A helical minibinder for a Lotharella photosystem II maintenance protein

The starting design is a 69-residue minibinder that lays two helices against a largely helical face of its target, the Maintenance of Photosystem II under High light 2 C-terminal domain-containing protein from Lotharella. Every structure and outcome here is computed, and none rests on a measurement.

Target sequence: MAEHYVVQAVGKLLEISEEMESENLSTATETLFKPGPNGWVTPLVQTLSEMSTTAEQRQSCAALEKSLFQMCNAAESKNIEGMRTAYSSIYSSLYNWAAKTELEGTVHKMLI

Starting binder sequence: MKELKEAIEKLEKRVERVKNELKKALEEAYNSSNKSAYIGEIIGILAIYYILRSELRELKKELKEKEKQ

Computed backbone of the complex, before any changes:
Amino acid sequence: MAEHYVVQAVGKLLEISEEMESENLSTATETLFKPGPNGWVTPLVQTLSEMSTTAEQRQSCAALEKSLFQMCNAAESKNIEGMRTAYSSIYSSLYNWAAKTELEGTVHKMLI
Amino acid sequence: MKELKEAIEKLEKRVERVKNELKKALEEAYNSSNKSAYIGEIIGILAIYYILRSELRELKKELKEKEKQ
């Protein structure tokens, strides 16, 4: 049940990446800020925090939350470069959170 | 310059392949009763997609600079 927030969030982050590449900043902002049952940011952070079992994963969750706030601030300022910087940090935090279990398989796929 | 354009084309295809793998993994995770089995995979693929996309952006920037010569 909590895991579906993670699946949803990865889908939303893919959408935001494509929207940023197309310079559809108002659409990316809407995807990022949508409240209520369509909101995904708070459930993501809570779910990853609850699933974290190591200090490194908890640190990555804190970094992720900070980066998501930075993205929100950049989007409100219509700062595309700030959004790209925050997005890089969001990916890094997620990647570091997942690194223990999936890095080896993922790196192998990249090398093909 | 031909080498750079070929590298860009190959990276574009690789980015598209990784995106399609992510969409497929997301669909499978969405439909699965065991979503936790997919979480590491989908986060990992997303990270790779971002890395490759960033590299593609840098190569396109390099091509633009060479076209000014």

The binder's first helix runs along target Val7, Val10 and Leu14. Its second helix spans that nonpolar strip and a neighbouring one around target Tyr91, Leu94 and Tyr95. Salt bridges reach target Glu18 and Glu21. Residues below belong to the binder unless marked as the target's.

Step 1. Predicted binding worsens with methionine in place of Gly40, leucine in place of Ile43, lysine in place of Ile48 and tyrosine in place of Arg57. Met40 finds new packing around target Tyr95 and Ala99, but position 48 leaves target Met110, position 57 gives up its salt bridge to target Glu21, and the binder shifts. These losses may outweigh the added packing.

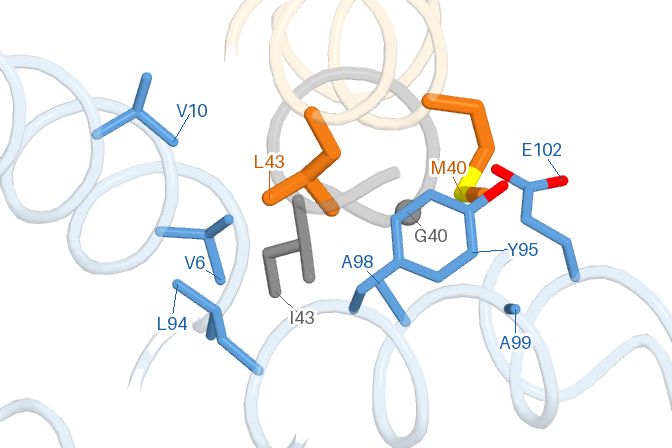
Leucine at 43 and methionine at 40 (orange, with the old side chains gray) near target Val10, Leu94, Tyr95 and Ala98 (blue). Only one of the repeated predictions is pictured each time, with dashes for its possible hydrogen bonds; the text follows the consensus of the predictions, so the two can differ.

Step 2. With phenylalanine in place of Lys19, alanine in place of Leu46, serine in place of Ala47 and phenylalanine in place of Tyr49, the binder is predicted to hold the target far less firmly. No reliable placement emerges. Alanine probably cannot fill the space Leu46 occupies against target Val10, Leu13 and Leu14, and phenylalanine cannot keep Lys19's salt bridge to target Glu18.

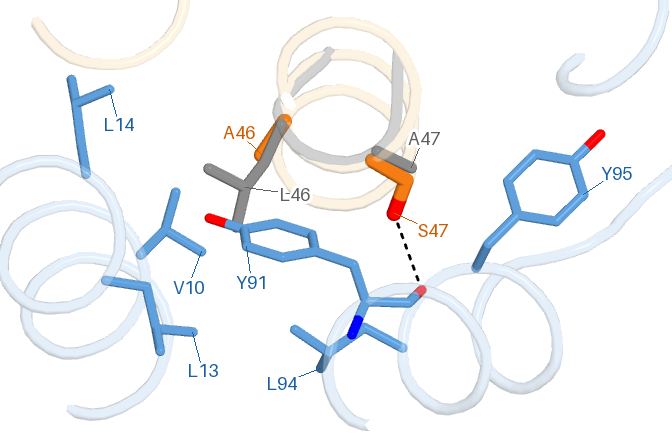
Alanine at 46 and serine at 47, with target Val10, Leu13, Leu14 and Tyr91.

Step 3. For lysine in place of Leu46 and phenylalanine in place of Tyr50, we'd expect binding far weaker than the running best's. The bound arrangement is uncertain, but lysine would bring a charge into a nonpolar patch, and phenylalanine lacks the hydroxyl for Tyr50's hydrogen bond to target Ser88.

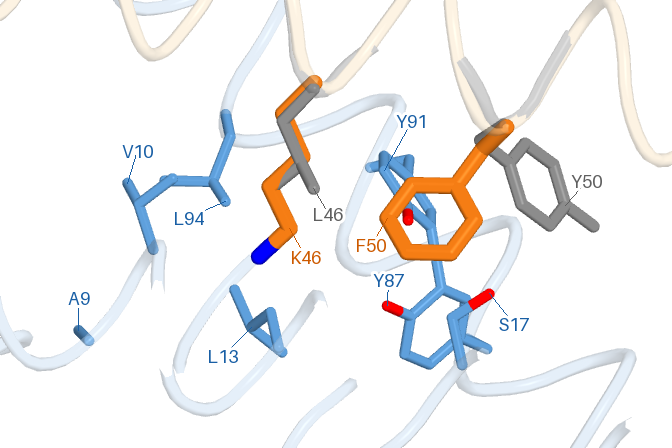
Lysine at 46 and phenylalanine at 50, overlaid on the earlier pose near target Val10, Leu13 and Tyr87.

Step 4. With glutamate in place of Arg14 and lysine in place of Leu46, the binder shows a large computed loss in affinity relative to the running best. It has no dependable pose. Burying lysine is again a likely cost, and glutamate cannot donate the hydrogen bond Arg14 makes to the backbone of target Met110.

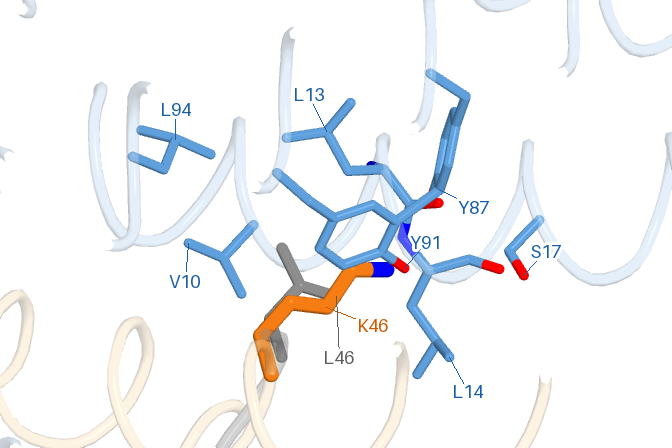
Lysine at 46, overlaid on the earlier pose among target Val10, Leu13 and Leu14.

Step 5. Modelled binding strength with alanine in place of Ile42 and valine in place of Leu46 seems far lower than for the running best. The binder cannot be placed with confidence. Both side chains stay nonpolar but shrink, suggesting that covering target Val7, Val10 and Leu14 takes reach as well as greasiness.

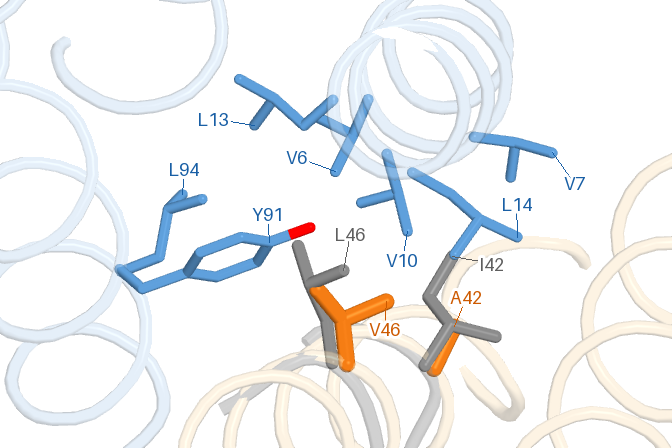
Valine at 46 and alanine at 42, with target Val7, Val10, Leu13 and Leu14.

Step 6. The likely effect of arginine in place of Lys35 and lysine in place of Leu46 is that predicted binding gets far weaker. The pose is again unresolved. Arginine preserves the positive charge beside target Glu3, so suspicion falls mainly on Lys46, which steps 3 and 4 share.

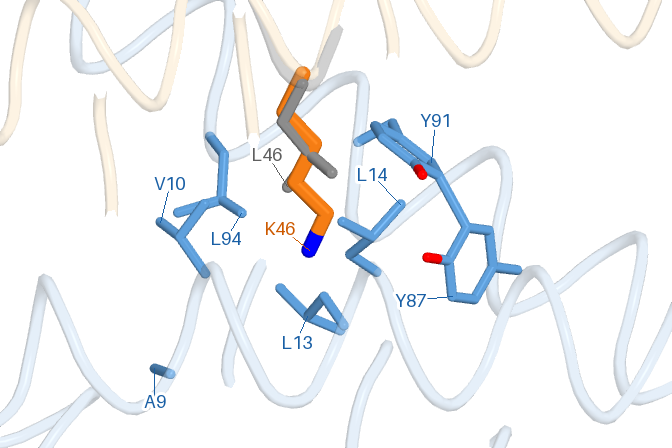
Lysine at 46, superimposed on the earlier pose beside target Val10, Leu13 and Leu94.

Step 7. Computed binding worsens sharply with phenylalanine in place of Arg14, glutamate in place of Ile43, serine in place of Gly44 and valine in place of Ala47. No trustworthy complex results. Ile43 rests against target Leu94, Trp97 and Ala98, where a carboxylate would probably be poorly accommodated, though the other substitutions may contribute.

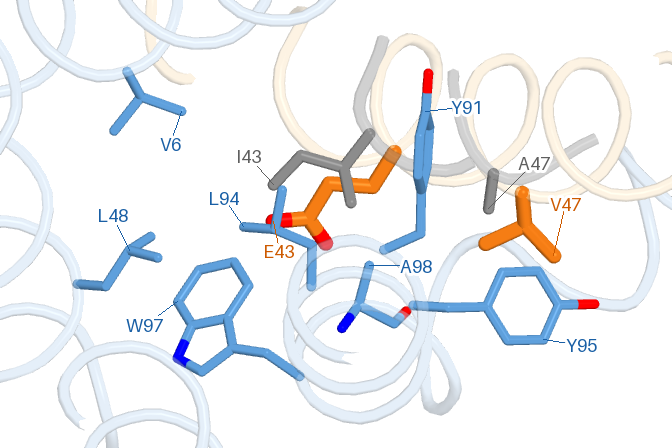
Glutamate at 43 and valine at 47, overlaid on the earlier pose near target Tyr91, Leu94 and Trp97.

Step 8. With lysine in place of Glu6 and threonine in place of Gly44, the binder is predicted to hold the target more firmly. Gly44 only grazes target Thr106, whereas threonine packs against both target Leu103 and Thr106, plausibly filling a gap. Arg14 also gains packing with target Leu111, while Lys35 leaves target Val7. Position 6 makes no lasting contact before or after, though an indirect effect is possible. Both substitutions carry forward into the new running best.

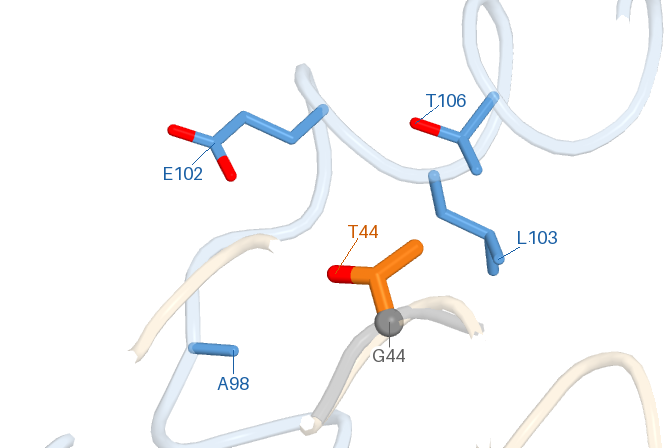
Threonine in place of Gly44, with target Ala98, Leu103 and Thr106.

Step 9. For proline in place of Lys35, leucine in place of Ile43, glycine in place of Thr44 and tyrosine in place of Arg57, we'd expect binding much weaker than the running best's. The binder finds no convincing seat. The substitutions remove the side chains that meet target Leu103 and pair with target Glu21, and proline may disturb the second helix.

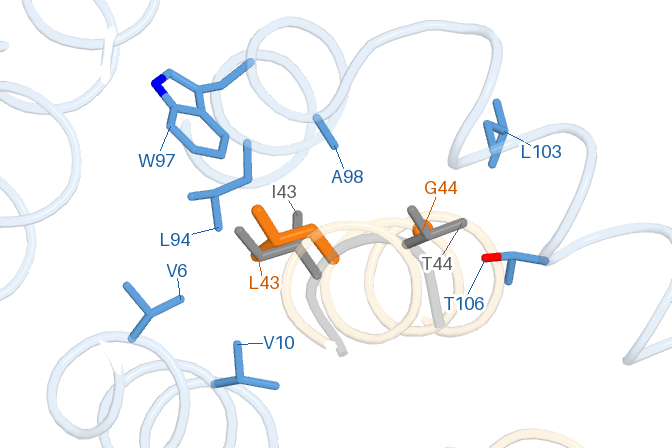
Leucine at 43 and glycine at 44, with target Leu94, Trp97, Leu103 and Thr106.

Step 10. With methionine in place of Gly40, threonine in place of Ile48, valine in place of Tyr49 and asparagine in place of Arg53, the binder shows a predicted gain in affinity over the running best. Where glycine just brushes target Ala98, methionine's flexible nonpolar chain covers target Tyr95, Ala98 and Ala99. Asn53 keeps contact with target Glu21, and Lys23 gains a salt bridge to target Glu18, while positions 14, 48 and 49 lose their steady contacts. Met40 is a plausible contributor, although step 1 shows that it does not guarantee a gain. All four substitutions join the running best.

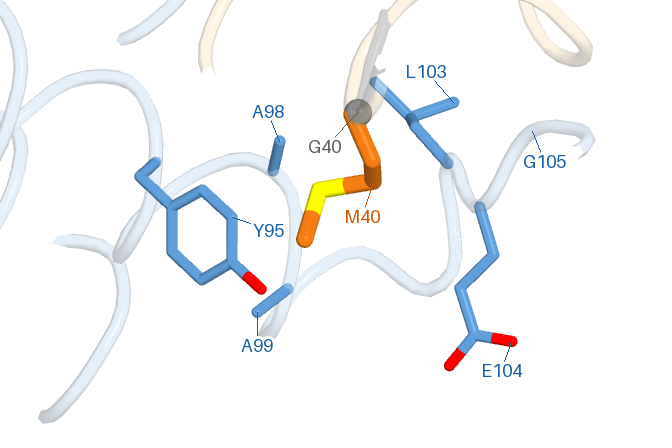
Methionine in place of Gly40 near target Tyr95, Ala98 and Ala99, with the old binder overlaid on the new pose.

Step 11. Computed binding strength with asparagine in place of Leu26, glutamine in place of Tyr38, tryptophan in place of Leu46 and leucine in place of Tyr50 seems far lower than for the running best. No clear pose emerges. Tryptophan may overfill the space at target Leu13, and asparagine is a polar substitute for a leucine lying on target Val10 and Gly11.

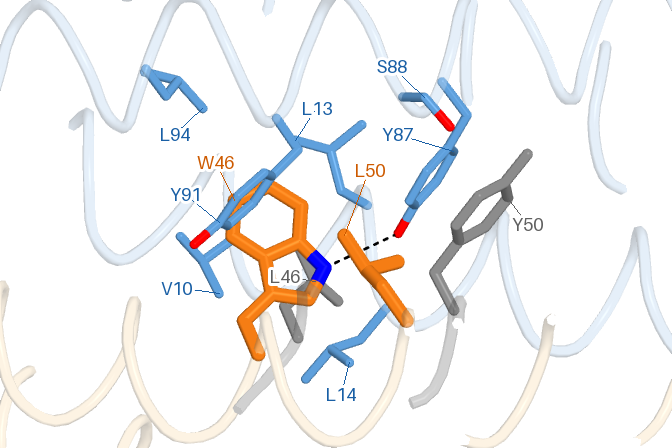
Tryptophan at 46 and leucine at 50, with target Leu13, Leu14, Tyr87 and Tyr91.

Step 12. The expected effect of glutamine in place of Ala47 and lysine in place of Tyr50 is that binding gets much weaker. Gln47 adds a hydrogen bond to target Tyr91, and Lys50 still lies along target Tyr87 and Tyr91, but Tyr50's packing and hydrogen bond with the backbone of target Arg84 are replaced by contact with target Ser88. The new contacts may be poor compensation for an aromatic ring.

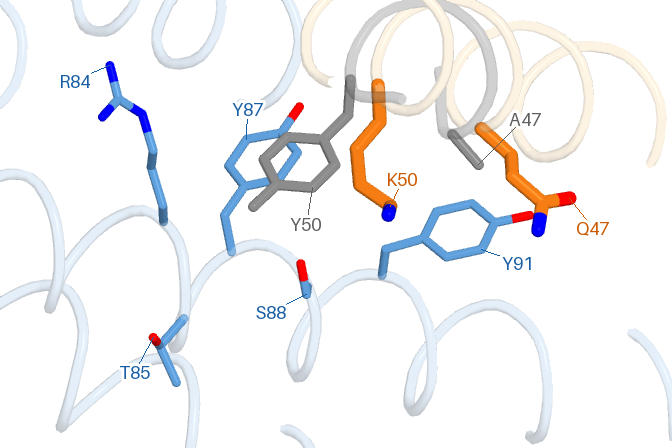
Lysine at 50 and glutamine at 47, with target Arg84, Tyr87, Ser88 and Tyr91.

Step 13. Predicted binding worsens greatly with valine in place of Lys23, glutamate in place of Leu26, valine in place of Ile39 and arginine in place of Ile42. The binder's position becomes uncertain. Two charges would now face target Val10 where nonpolar side chains sat, and Lys23's salt bridge to target Glu18 cannot survive.

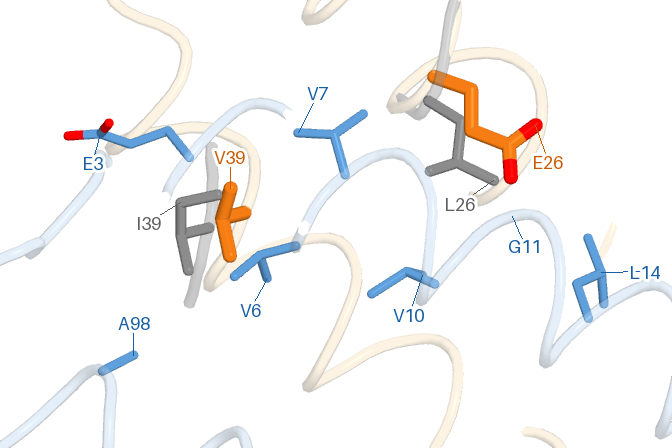
Valine at 39 and glutamate at 26, overlaid on the earlier pose near target Val6, Val10 and Gly11.

Step 14. With tyrosine in place of Lys35 and leucine in place of Ile43, the modelled binder holds the target far less firmly. Tyr35 keeps the same neighbours, and Leu43 adds contacts with target Val10 and Tyr91, while Tyr50 loses its packing against that tyrosine. The contacts do not readily explain so large a drop.

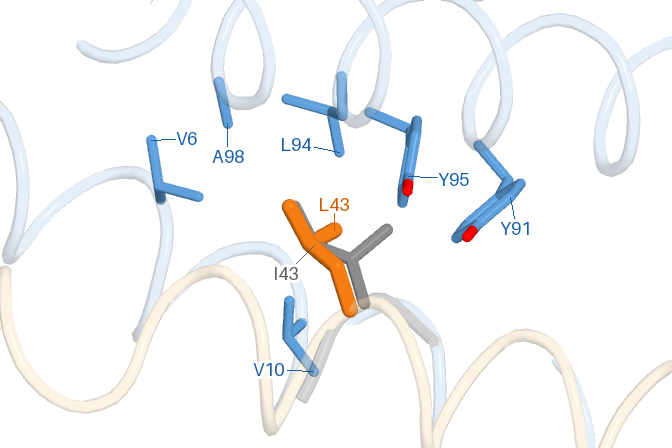
Leucine in place of Ile43, with target Val10, Tyr91, Leu94 and Tyr95.

Step 15. For isoleucine in place of Leu26, phenylalanine in place of Ile43, leucine in place of Tyr50 and tyrosine in place of Arg57, we'd expect binding weaker than the running best's. Phe43 exchanges target Leu94 and Tyr95 for target Val6, Leu44, Leu48 and Trp97. The binder shifts, perhaps to fit the ring, Ile26 makes only glancing contact, and the salt bridges from positions 23 and 57 disappear.

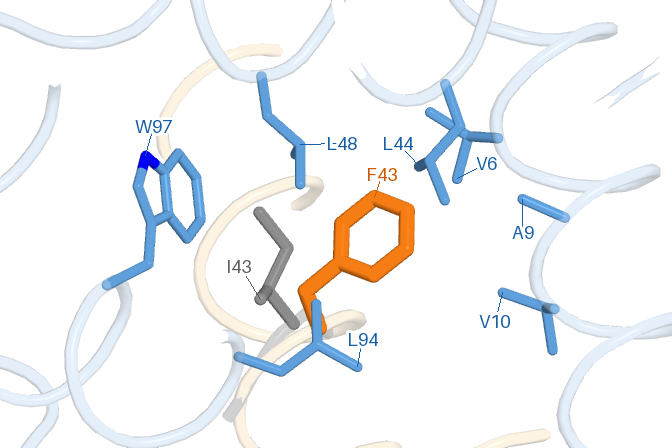
Phenylalanine in place of Ile43 near target Val6, Leu44, Leu48 and Trp97, with the old binder overlaid on the new pose.

Step 16. With isoleucine in place of Leu26 and leucine in place of Glu41, the binder shows a large predicted loss in affinity relative to the running best. Ile26 keeps target Val10 but loses target Gly11, and Leu41 only skims target Thr106. The binder moves, and Met40 comes away from target Tyr95 and Ala99. Branching near the backbone may suit position 26 poorly, since the pose also shifts in step 15.

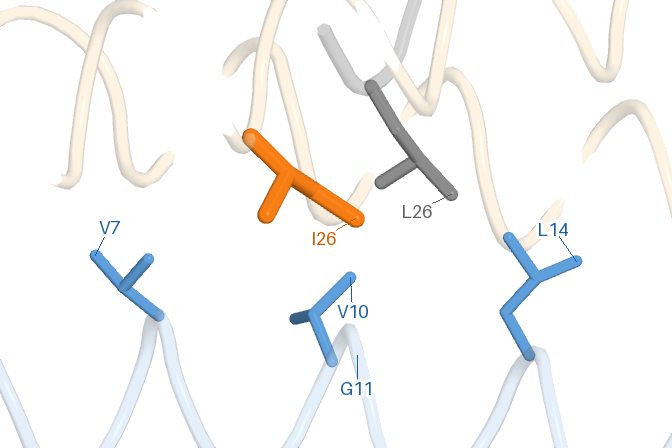
Isoleucine in place of Leu26, with target Val7, Val10, Gly11 and Leu14.

Step 17. Modelled binding strength with methionine in place of Arg14, leucine in place of Tyr30, histidine in place of Ser36 and phenylalanine in place of Ala47 seems lower than for the running best. Leu30 settles against target Val7, and His36 stays on target Glu3. Phe47 meets target Tyr91 while Tyr50 loses it, so the two binder rings may compete for space.

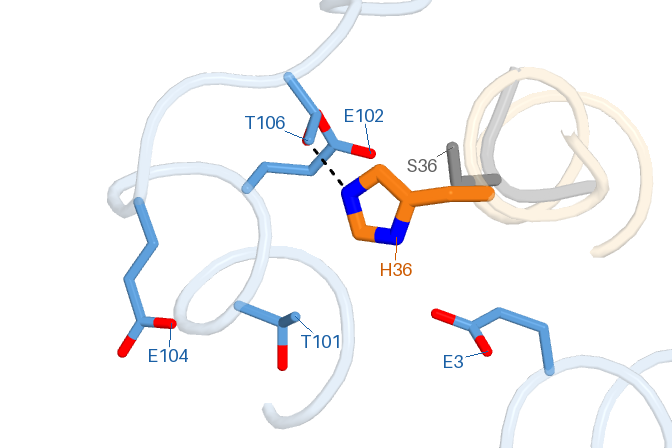
Histidine in place of Ser36, with target Glu3, Thr101 and Glu102.

Step 18. The likely effect of valine in place of Glu21 and leucine in place of Lys35 is that computed binding gets far weaker. Binder position 21 has no steady target contact either way. Leu35 retains target Glu3, His4 and Val7, but Ser36 leaves target Glu3, and Leu26 trades target Gly11 for target Val7. Losing a positive charge near the target's glutamate may matter, though the contacts leave the size of the drop unexplained.

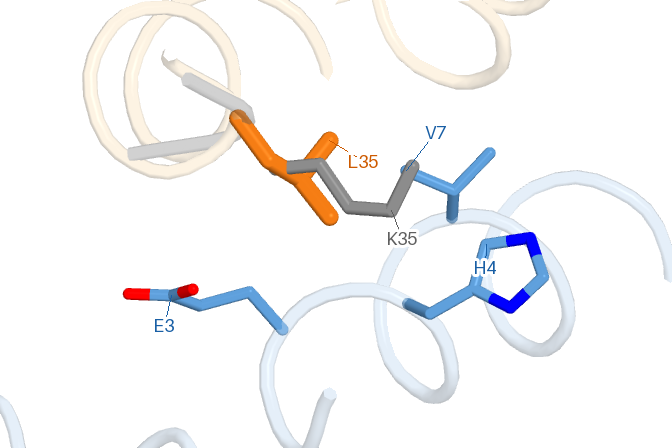
Leucine in place of Lys35 near target Glu3, His4 and Val7, with the old binder overlaid on the new pose.

The overall best is the design from step 10, which carries Lys6, Met40, Thr44, Thr48, Val49 and Asn53 and is predicted to bind far better than the start.

Final binder sequence: MKELKKAIEKLEKRVERVKNELKKALEEAYNSSNKSAYIMEIITILATVYILNSELRELKKELKEKEKQ

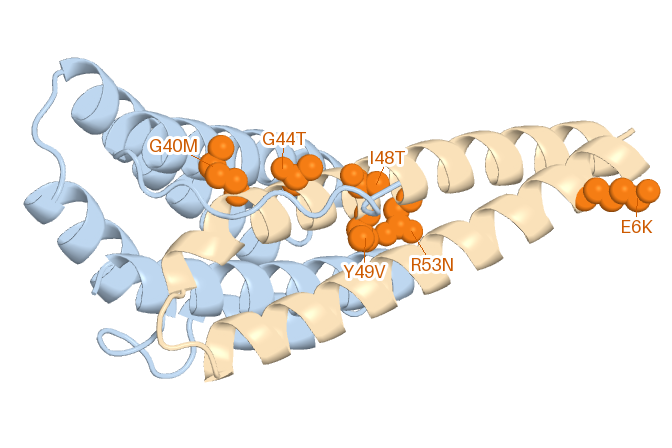
The final complex, with the target pale blue, the binder pale orange and the side chains that differ from the start as orange spheres.

The predictions favor a closely fitted nonpolar core, with Leu26, Ile39, Ile42 and Leu46 along the target's Val6 to Leu14 stretch and Ile43 against target Leu94 and Tyr95. Every variant that replaces Leu46, whether with something smaller, larger or charged, loses its reliable pose. Both improvements include a side chain where the second helix had glycine: methionine at 40 facing target Tyr95, Ala98 and Ala99, and threonine at 44, introduced beside target Leu103. Because substitutions always come in groups, these individual preferences remain inferences.

Around the core, the predictions favor a small residue at 47, tyrosine at 50 against target Tyr87 and Tyr91, and positive charges at 19, 23, 35 and 57 near target Glu18, Glu3 and Glu21. Contacts from 48 and 49 appear dispensable. They disfavor charges in the core, shortened or oversized core side chains, and even exchanges between leucine and isoleucine at 26 and 43.